# A nanobody against ribosomal protein bL28

The target was large ribosomal subunit protein bL28 from *Orientia tsutsugamushi*.

Target sequence: MSRVCELTGVSVQSGHNVSHSQRKTKRKFLPNLQNVSLFSDSLKKAFKFKVVARAIRTLDKVGGLDCYLLSASDKILSKFAIEVKKIIKNNGSKSS

Starting nanobody, numbered sequentially along the chain: EVQLVESGGGVVQPGGSLRLSCVASRIISLSDYMAWYRQTPGNQRDWLATIRRGGTASYADSVKGRFTVSRDNAKNTVYLQMNSLRPEDTALYYCRDLIKDYWGQGTLVTVSS

Predicted complex (target, then binder):
Amino acid sequence: MSRVCELTGVSVQSGHNVSHSQRKTKRKFLPNLQNVSLFSDSLKKAFKFKVVARAIRTLDKVGGLDCYLLSASDKILSKFAIEVKKIIKNNGSKSS
Amino acid sequence: EVQLVESGGGVVQPGGSLRLSCVASRIISLSDYMAWYRQTPGNQRDWLATIRRGGTASYADSVKGRFTVSRDNAKNTVYLQMNSLRPEDTALYYCRDLIKDYWGQGTLVTVSS
Repeated sequence: MSRVCELTGVSVQSGHNVSHSQRKTKRKFLPNLQNVSLFSDSLKKAFKFKVVARAIRTLDKVGGLDCYLLSASDKILSKFAIEVKKIIKNNGSKSS
Repeated sequence: EVQLVESGGGVVQPGGSLRLSCVASRIISLSDYMAWYRQTPGNQRDWLATIRRGGTASYADSVKGRFTVSRDNAKNTVYLQMNSLRPEDTALYYCRDLIKDYWGQGTLVTVSS
């Protein structure tokens, strides 16, 4: 059960558990994680990430997956996202 | 040691313009992904713009429409044209090579009201 956005590090709660009465009242506005396929222009390949919707909007603003990963701190990225960043960096070094 | 050198900073009135330059050392070519950041005292460095080797650029919302990033690959230079400057643009501006993870020393821009 993944509860952490791979691109932003944001934790989300599972929105489901039936506990007793007081939990039914409030706390509903946490965003869900989505599984998305994100294209790397430099690698010409898509990679799947579990992310919050806000991450997708930010990614579009900054100019795509490559720009996002290269700019982001490793501290907020998942292990898989860090691996994809490394592949992008290695590919960029070969073309320089 | 330092592979990127920024220049062009200075003091300018609100509404004014400045053009910053970032020159890579004579031996090192600019990478495909070059970026500009800025930093105010007590804060982290904020991303402003990224430019690809082919000239495609992306901008932070705070500067979109006012700042233009460009590059001259033959001169190993990246530029940041800053127009319609505001007091909140006062900061130390850094150039970064996103592939090699090099930073310049920074150039100070002051917009005095």

Nothing was measured in the lab: the structures were computed, and each effect was judged from the predicted interface.

## CDR2 and CDR3 on the target's helices

The first mutant carried Ser58Glu in CDR2, where the serine lay against the target's Val62 and hydrogen-bonded to its backbone. The predicted effect was strongly negative, so the starting design remained the incumbent, the best design so far. The model could no longer place the nanobody with confidence. Most likely a carboxylate, which is costly to take out of water, was a poor neighbour for the valine's hydrocarbon side chain.

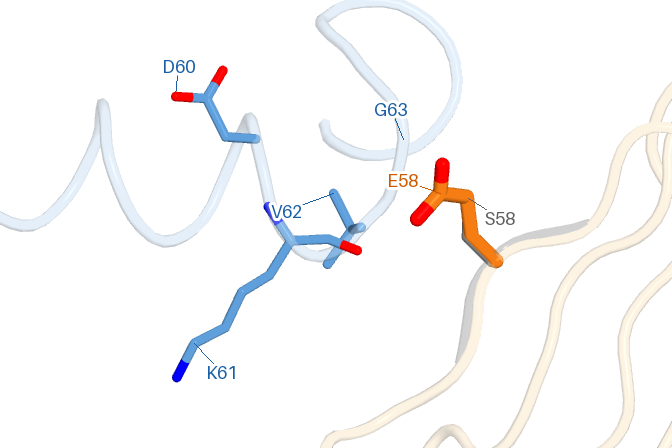
Ser58Glu laid onto the earlier pose near target Asp60, Lys61, Val62 and Gly63, with the old side chain gray, the new one orange and target residues blue. Each close-up shows one of several predicted models, with close polar atoms joined by dashes; the description keeps to bonds found in a majority of the models.

In CDR3, Ile99Trp replaced a side chain that rested on the target's Leu70, Lys89 and Gly92. This was expected to hurt, and it was dropped. The mutant had no reliable binding pose. Since the isoleucine sat between two helical stretches of the target, the space there may simply have been too tight for a rigid indole.

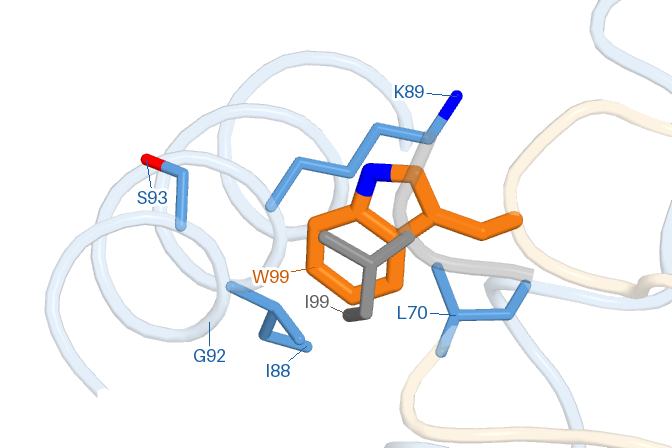
Ile99Trp with target Leu70, Ile88, Lys89, Gly92 and Ser93.

Ser58Tyr returned to the serine that contacted target Val62 and its backbone. Its predicted effect was positive, and this mutant became the incumbent. The backbone hydrogen bond was gone, but the tyrosine covered Gly63 and Cys67 of the target as well as Val62. Taken with the glutamate result, this suggested a largely nonpolar patch where an uncharged ring was worth more than one small polar contact.

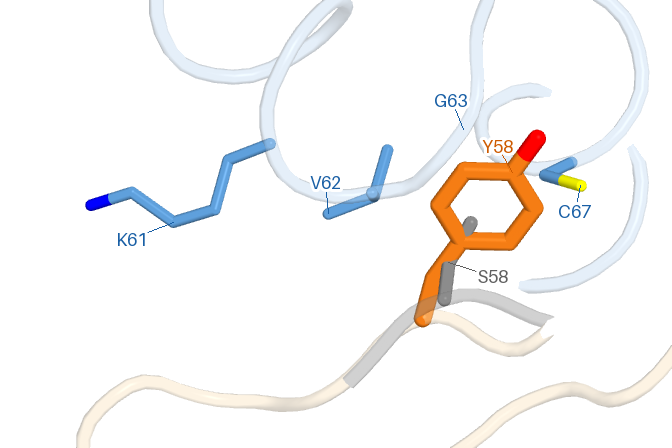
Ser58Tyr with target Lys61, Val62, Gly63 and Cys67.

Asp101Arg reversed the charge of a CDR3 residue that formed a salt bridge with the target's Lys89. The substitution was expected to hurt badly and was not kept. No dependable pose emerged. An arginine would both remove the ion pair and bring a positive charge up to the lysine, and either could have contributed.

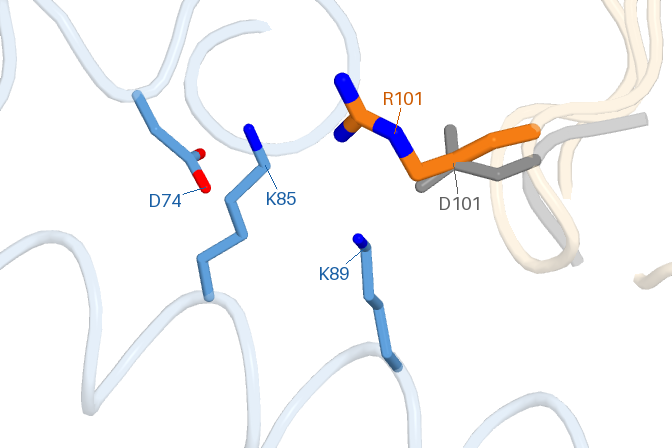
Asp101Arg with target Asp74, Lys85 and Lys89.

## The margins of CDR2 and CDR1

Tyr59Trp enlarged a CDR2 residue that only grazed the target's Lys61. The predicted effect was negative, and the incumbent kept its tyrosine. The tryptophan made the same marginal contact, so the interface offered no explanation for the loss.

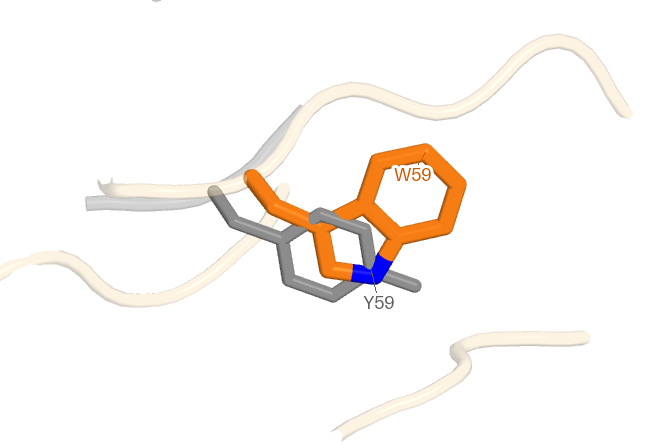
Tyr59Trp, with no target residue close enough to be drawn.

In CDR1, Ser31Val altered a residue that had no consistent contact with the target. It was expected to help, and Val31 was carried forward. The valine made no regular contact either. A β-branched residue might have restricted the shape of the loop, but that was only a guess, and the contacts did not account for the gain.

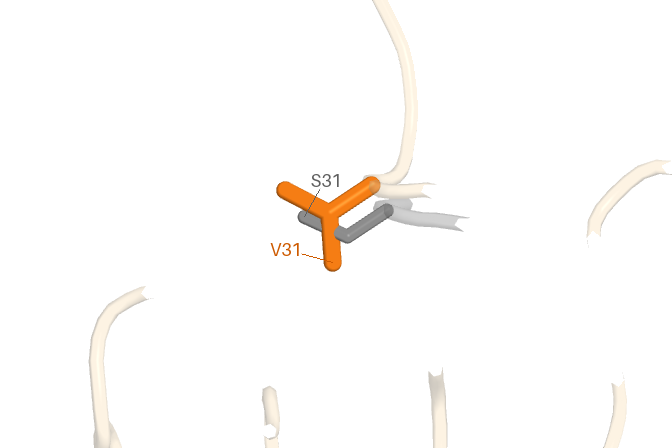
Ser31Val, with no target residue near enough to be shown.

## Target Leu70 and the salt bridges

Leu98Asn changed the CDR3 leucine that leaned on the target's Leu70. Here the predicted effect was large and negative, and the mutant was set aside. The model found no convincing arrangement of the two chains. Asparagine is close to leucine in size, so polarity was the likelier problem: its amide needs hydrogen-bond partners that a leucine side chain cannot supply.

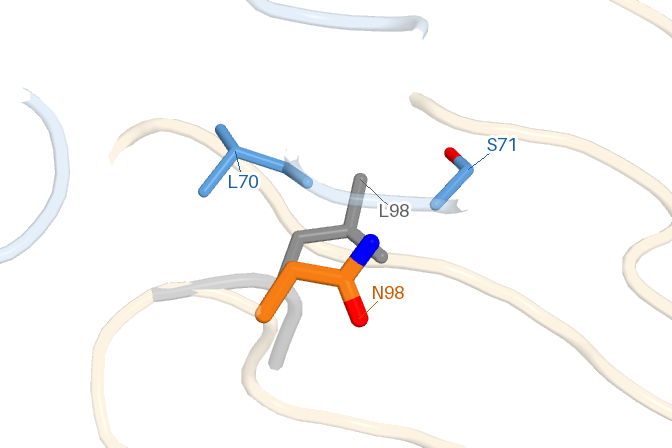
Leu98Asn with target Leu70 and Ser71.

Asp101His put an imidazole in place of the carboxylate paired with target Lys89. This was expected to hurt severely, and the aspartate stayed. Again the pose was uncertain. Histidine is mostly neutral at physiological pH, so the result suggested that losing the negative charge was damaging even without a full reversal, although the ring's bulk could also have mattered.

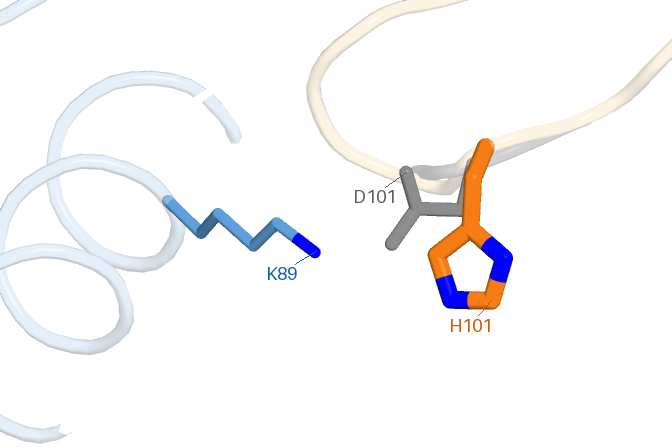
Asp101His laid onto the earlier pose beside target Lys89.

Arg52His, in CDR2, replaced the arginine that made a salt bridge to Asp41 in a loop of the target. The predicted effect was sharply negative, leaving the incumbent unchanged. The nanobody could not be positioned reliably. Histidine is shorter than arginine and seldom fully charged, so it probably could not maintain the pairing with the aspartate.

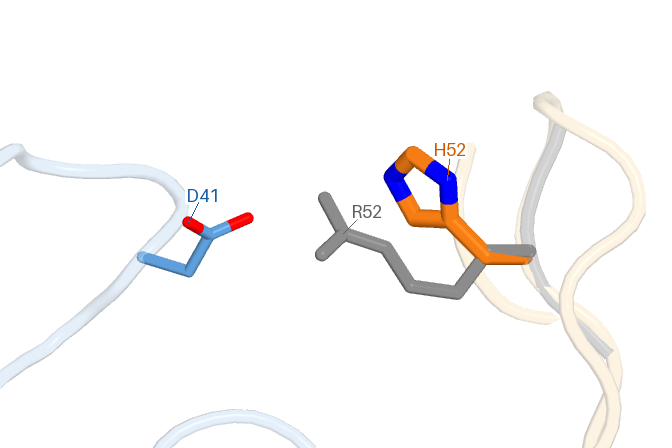
Arg52His laid onto the earlier pose beside target Asp41.

The next mutant combined Ile28Ser in CDR1 with Leu98Met in CDR3. The isoleucine had made no lasting contact with the target, while the leucine sat on target Leu70. Together the substitutions were expected to help, and both entered the incumbent. Ser28 brushed the target's Ser95, Met98 kept the contact with Leu70, and the nanobody's Asp32 gained a backbone-to-backbone hydrogen bond with target Gly92. Neither substitution was tested alone, so the credit could not be divided. Still, methionine was evidently accommodated where asparagine had not been, consistent with a need for a nonpolar side chain at position 98.

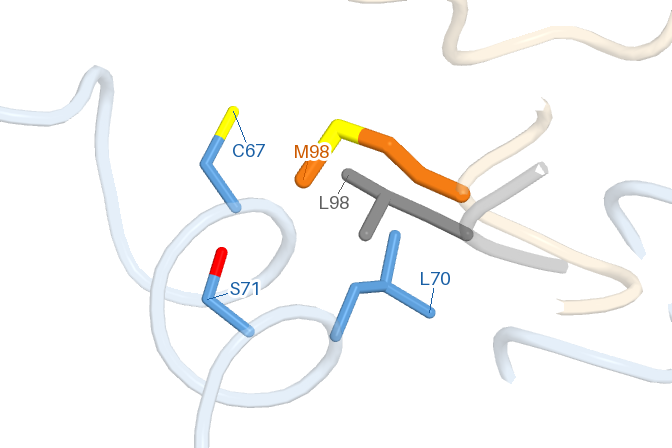
Leu98Met with target Cys67, Leu70 and Ser71.

Arg52Lys kept the positive charge at a position that, in the incumbent, paired with target Asp41 and also lay against Ser42. The predicted effect was negative, and the arginine was retained. The lysine made only glancing contacts with the target's Asp41, Gly63 and Cys67. Elsewhere, the nanobody's Asp32 lost its backbone bond to target Gly92, and its Tyr58 came off target Cys67. Lysine cost less than histidine had, but charge alone seemed insufficient. The reach of arginine and its flat guanidinium group, which can offer a carboxylate two hydrogen bonds, probably mattered too.

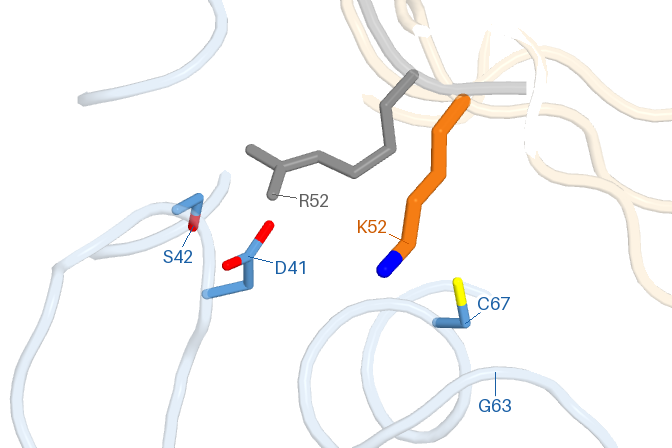
Arg52Lys with target Asp41, Ser42, Gly63 and Cys67.

## CDR1 and the target's C-terminal end

Ser29Tyr changed a CDR1 serine that had only a faint contact with Ser95 in the target's tail. This was expected to help, and the mutant took over as the incumbent. The tyrosine hydrogen-bonded to the backbone of target Ser93 and lay along Lys94 and Ser95. It probably reached a surface that the serine was too short to use, supplying both a broad ring and a polar tip. The gain came even though the nanobody's Arg52 now sat near the like charge of target Lys44.

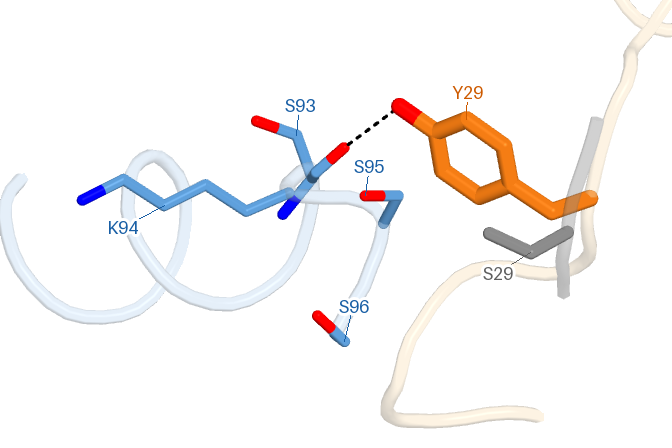
Ser29Tyr with target Ser93, Lys94, Ser95 and Ser96.

Asp32Gln altered the CDR1 residue that nestled against target Gly92 and shared a backbone hydrogen bond with it. The predicted effect was heavily negative, and the substitution was discarded. The glutamine merely skimmed the target's Gly92 and Ser95, and the backbone bond disappeared. The nanobody's Tyr33 and Arg52 both lost touch with target Ser42, while Arg52 moved away from target Lys44 and Tyr58 regained contact with target Val62. Because the lost bond belonged to the main chain, the aspartate may have acted indirectly, holding the loop in a shape that a longer, neutral residue did not support.

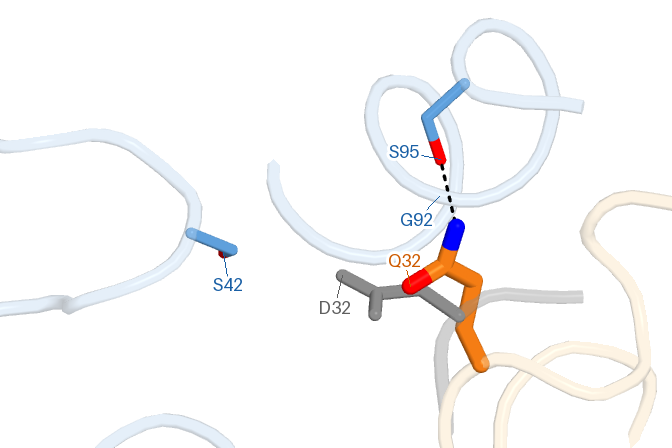
Asp32Gln with target Ser42, Gly92 and Ser95.

## Positions around the salt bridges

Lys100Asn removed a positive charge from CDR3, at a residue with no persistent target contact. The predicted effect was essentially neutral, so the incumbent stood. The asparagine did not engage the target either. The nanobody's Arg53 picked up a contact with target Ser96, its Met98 added one with Ser71, and its Arg52 drew away from target Lys44, but these shifts brought no net benefit.

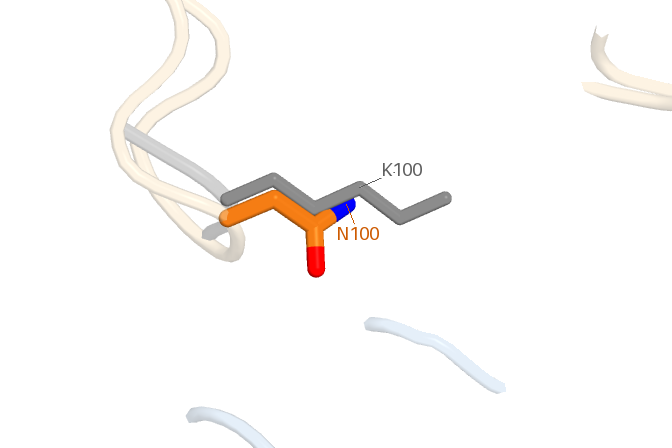
Lys100Asn, with no target residue within drawing distance.

Another mutant paired Gly54Asp in CDR2 with Asp101Asn in CDR3. The glycine had no regular contact with the target, whereas the aspartate held the salt bridge to target Lys89. The pair was expected to hurt a great deal and was rejected. No trustworthy pose was obtained. The earlier results at position 101 made the lost charge the natural suspect, but this mutant alone could not separate the two substitutions.

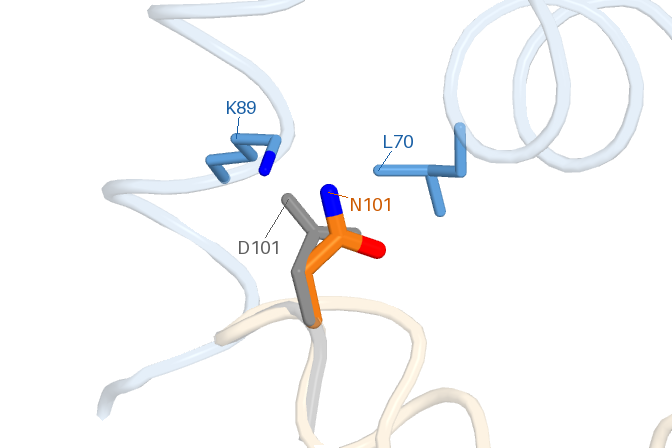
Asp101Asn laid onto the earlier pose near target Leu70 and Lys89.

Gly54Asp was then made by itself, at the same glycine lying clear of the target. It was expected to make little difference, and it was not adopted. The new aspartate also stayed out of contact. The nanobody's Arg52 lost its salt bridge with target Asp41, while its Tyr58 gained a hydrogen bond to that residue, which may have compensated. This result pointed to Asp101Asn as the main cause of the double mutant's large loss. Asparagine has nearly the shape of aspartate, so the charge itself appeared to be what counted.

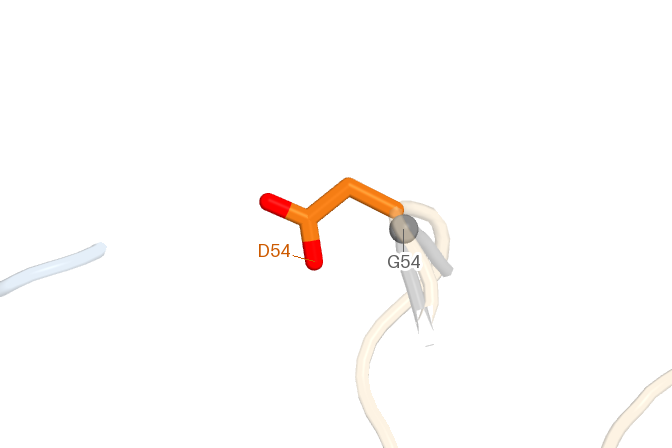
Gly54Asp, with no target residue close enough to appear.

## The interface as a whole

The best design was the incumbent established by Ser29Tyr, which also carried Ile28Ser, Ser31Val, Ser58Tyr and Leu98Met. It was predicted to be far better than the starting nanobody, and its interface was modelled with confidence.

Final sequence: EVQLVESGGGVVQPGGSLRLSCVASRISYLVDYMAWYRQTPGNQRDWLATIRRGGTAYYADSVKGRFTVSRDNAKNTVYLQMNSLRPEDTALYYCRDMIKDYWGQGTLVTVSS

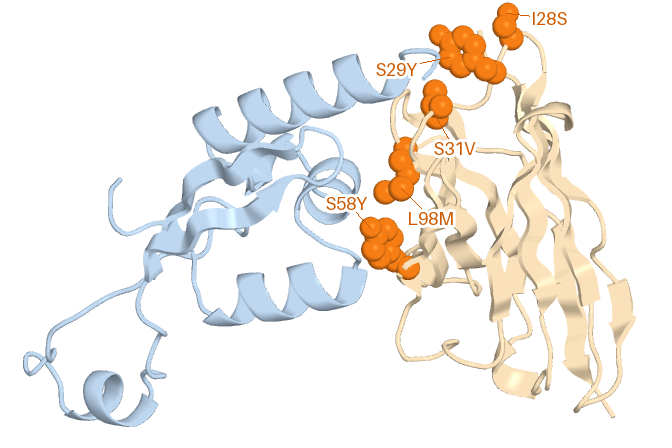
The final complex, with the target pale blue, the nanobody pale orange and the side chains that differ from the start as orange spheres.

The predictions favored nonpolar cover for the target's helical surface around Val62, Cys67 and Leu70. On the nanobody, that meant a tyrosine at 58, leucine or methionine at 98, and isoleucine rather than tryptophan at 99. The nanobody's Tyr33 and Trp47 also covered this surface, with Tyr33 hydrogen-bonding to target Asp66, though neither was varied.

Two charged residues of the nanobody complemented that core. Asp101, facing target Lys89, was preferred to every replacement tried, and Arg52, facing target Asp41, was preferred to both lysine and histidine. At the target's C-terminal end, the predictions favored a binder with tyrosine at 29 to reach Ser93 through Ser95 and aspartate at 32 beside Gly92. Valine at 31 was favored for no visible reason, while positions 54 and 100 tolerated the substitutions tested.

The changes to avoid, by these predictions, were a negative charge at 58, a polar amide at 98, tryptophan at 59 or 99, glutamine at 32, replacement of Arg52, and above all loss of the carboxylate at 101.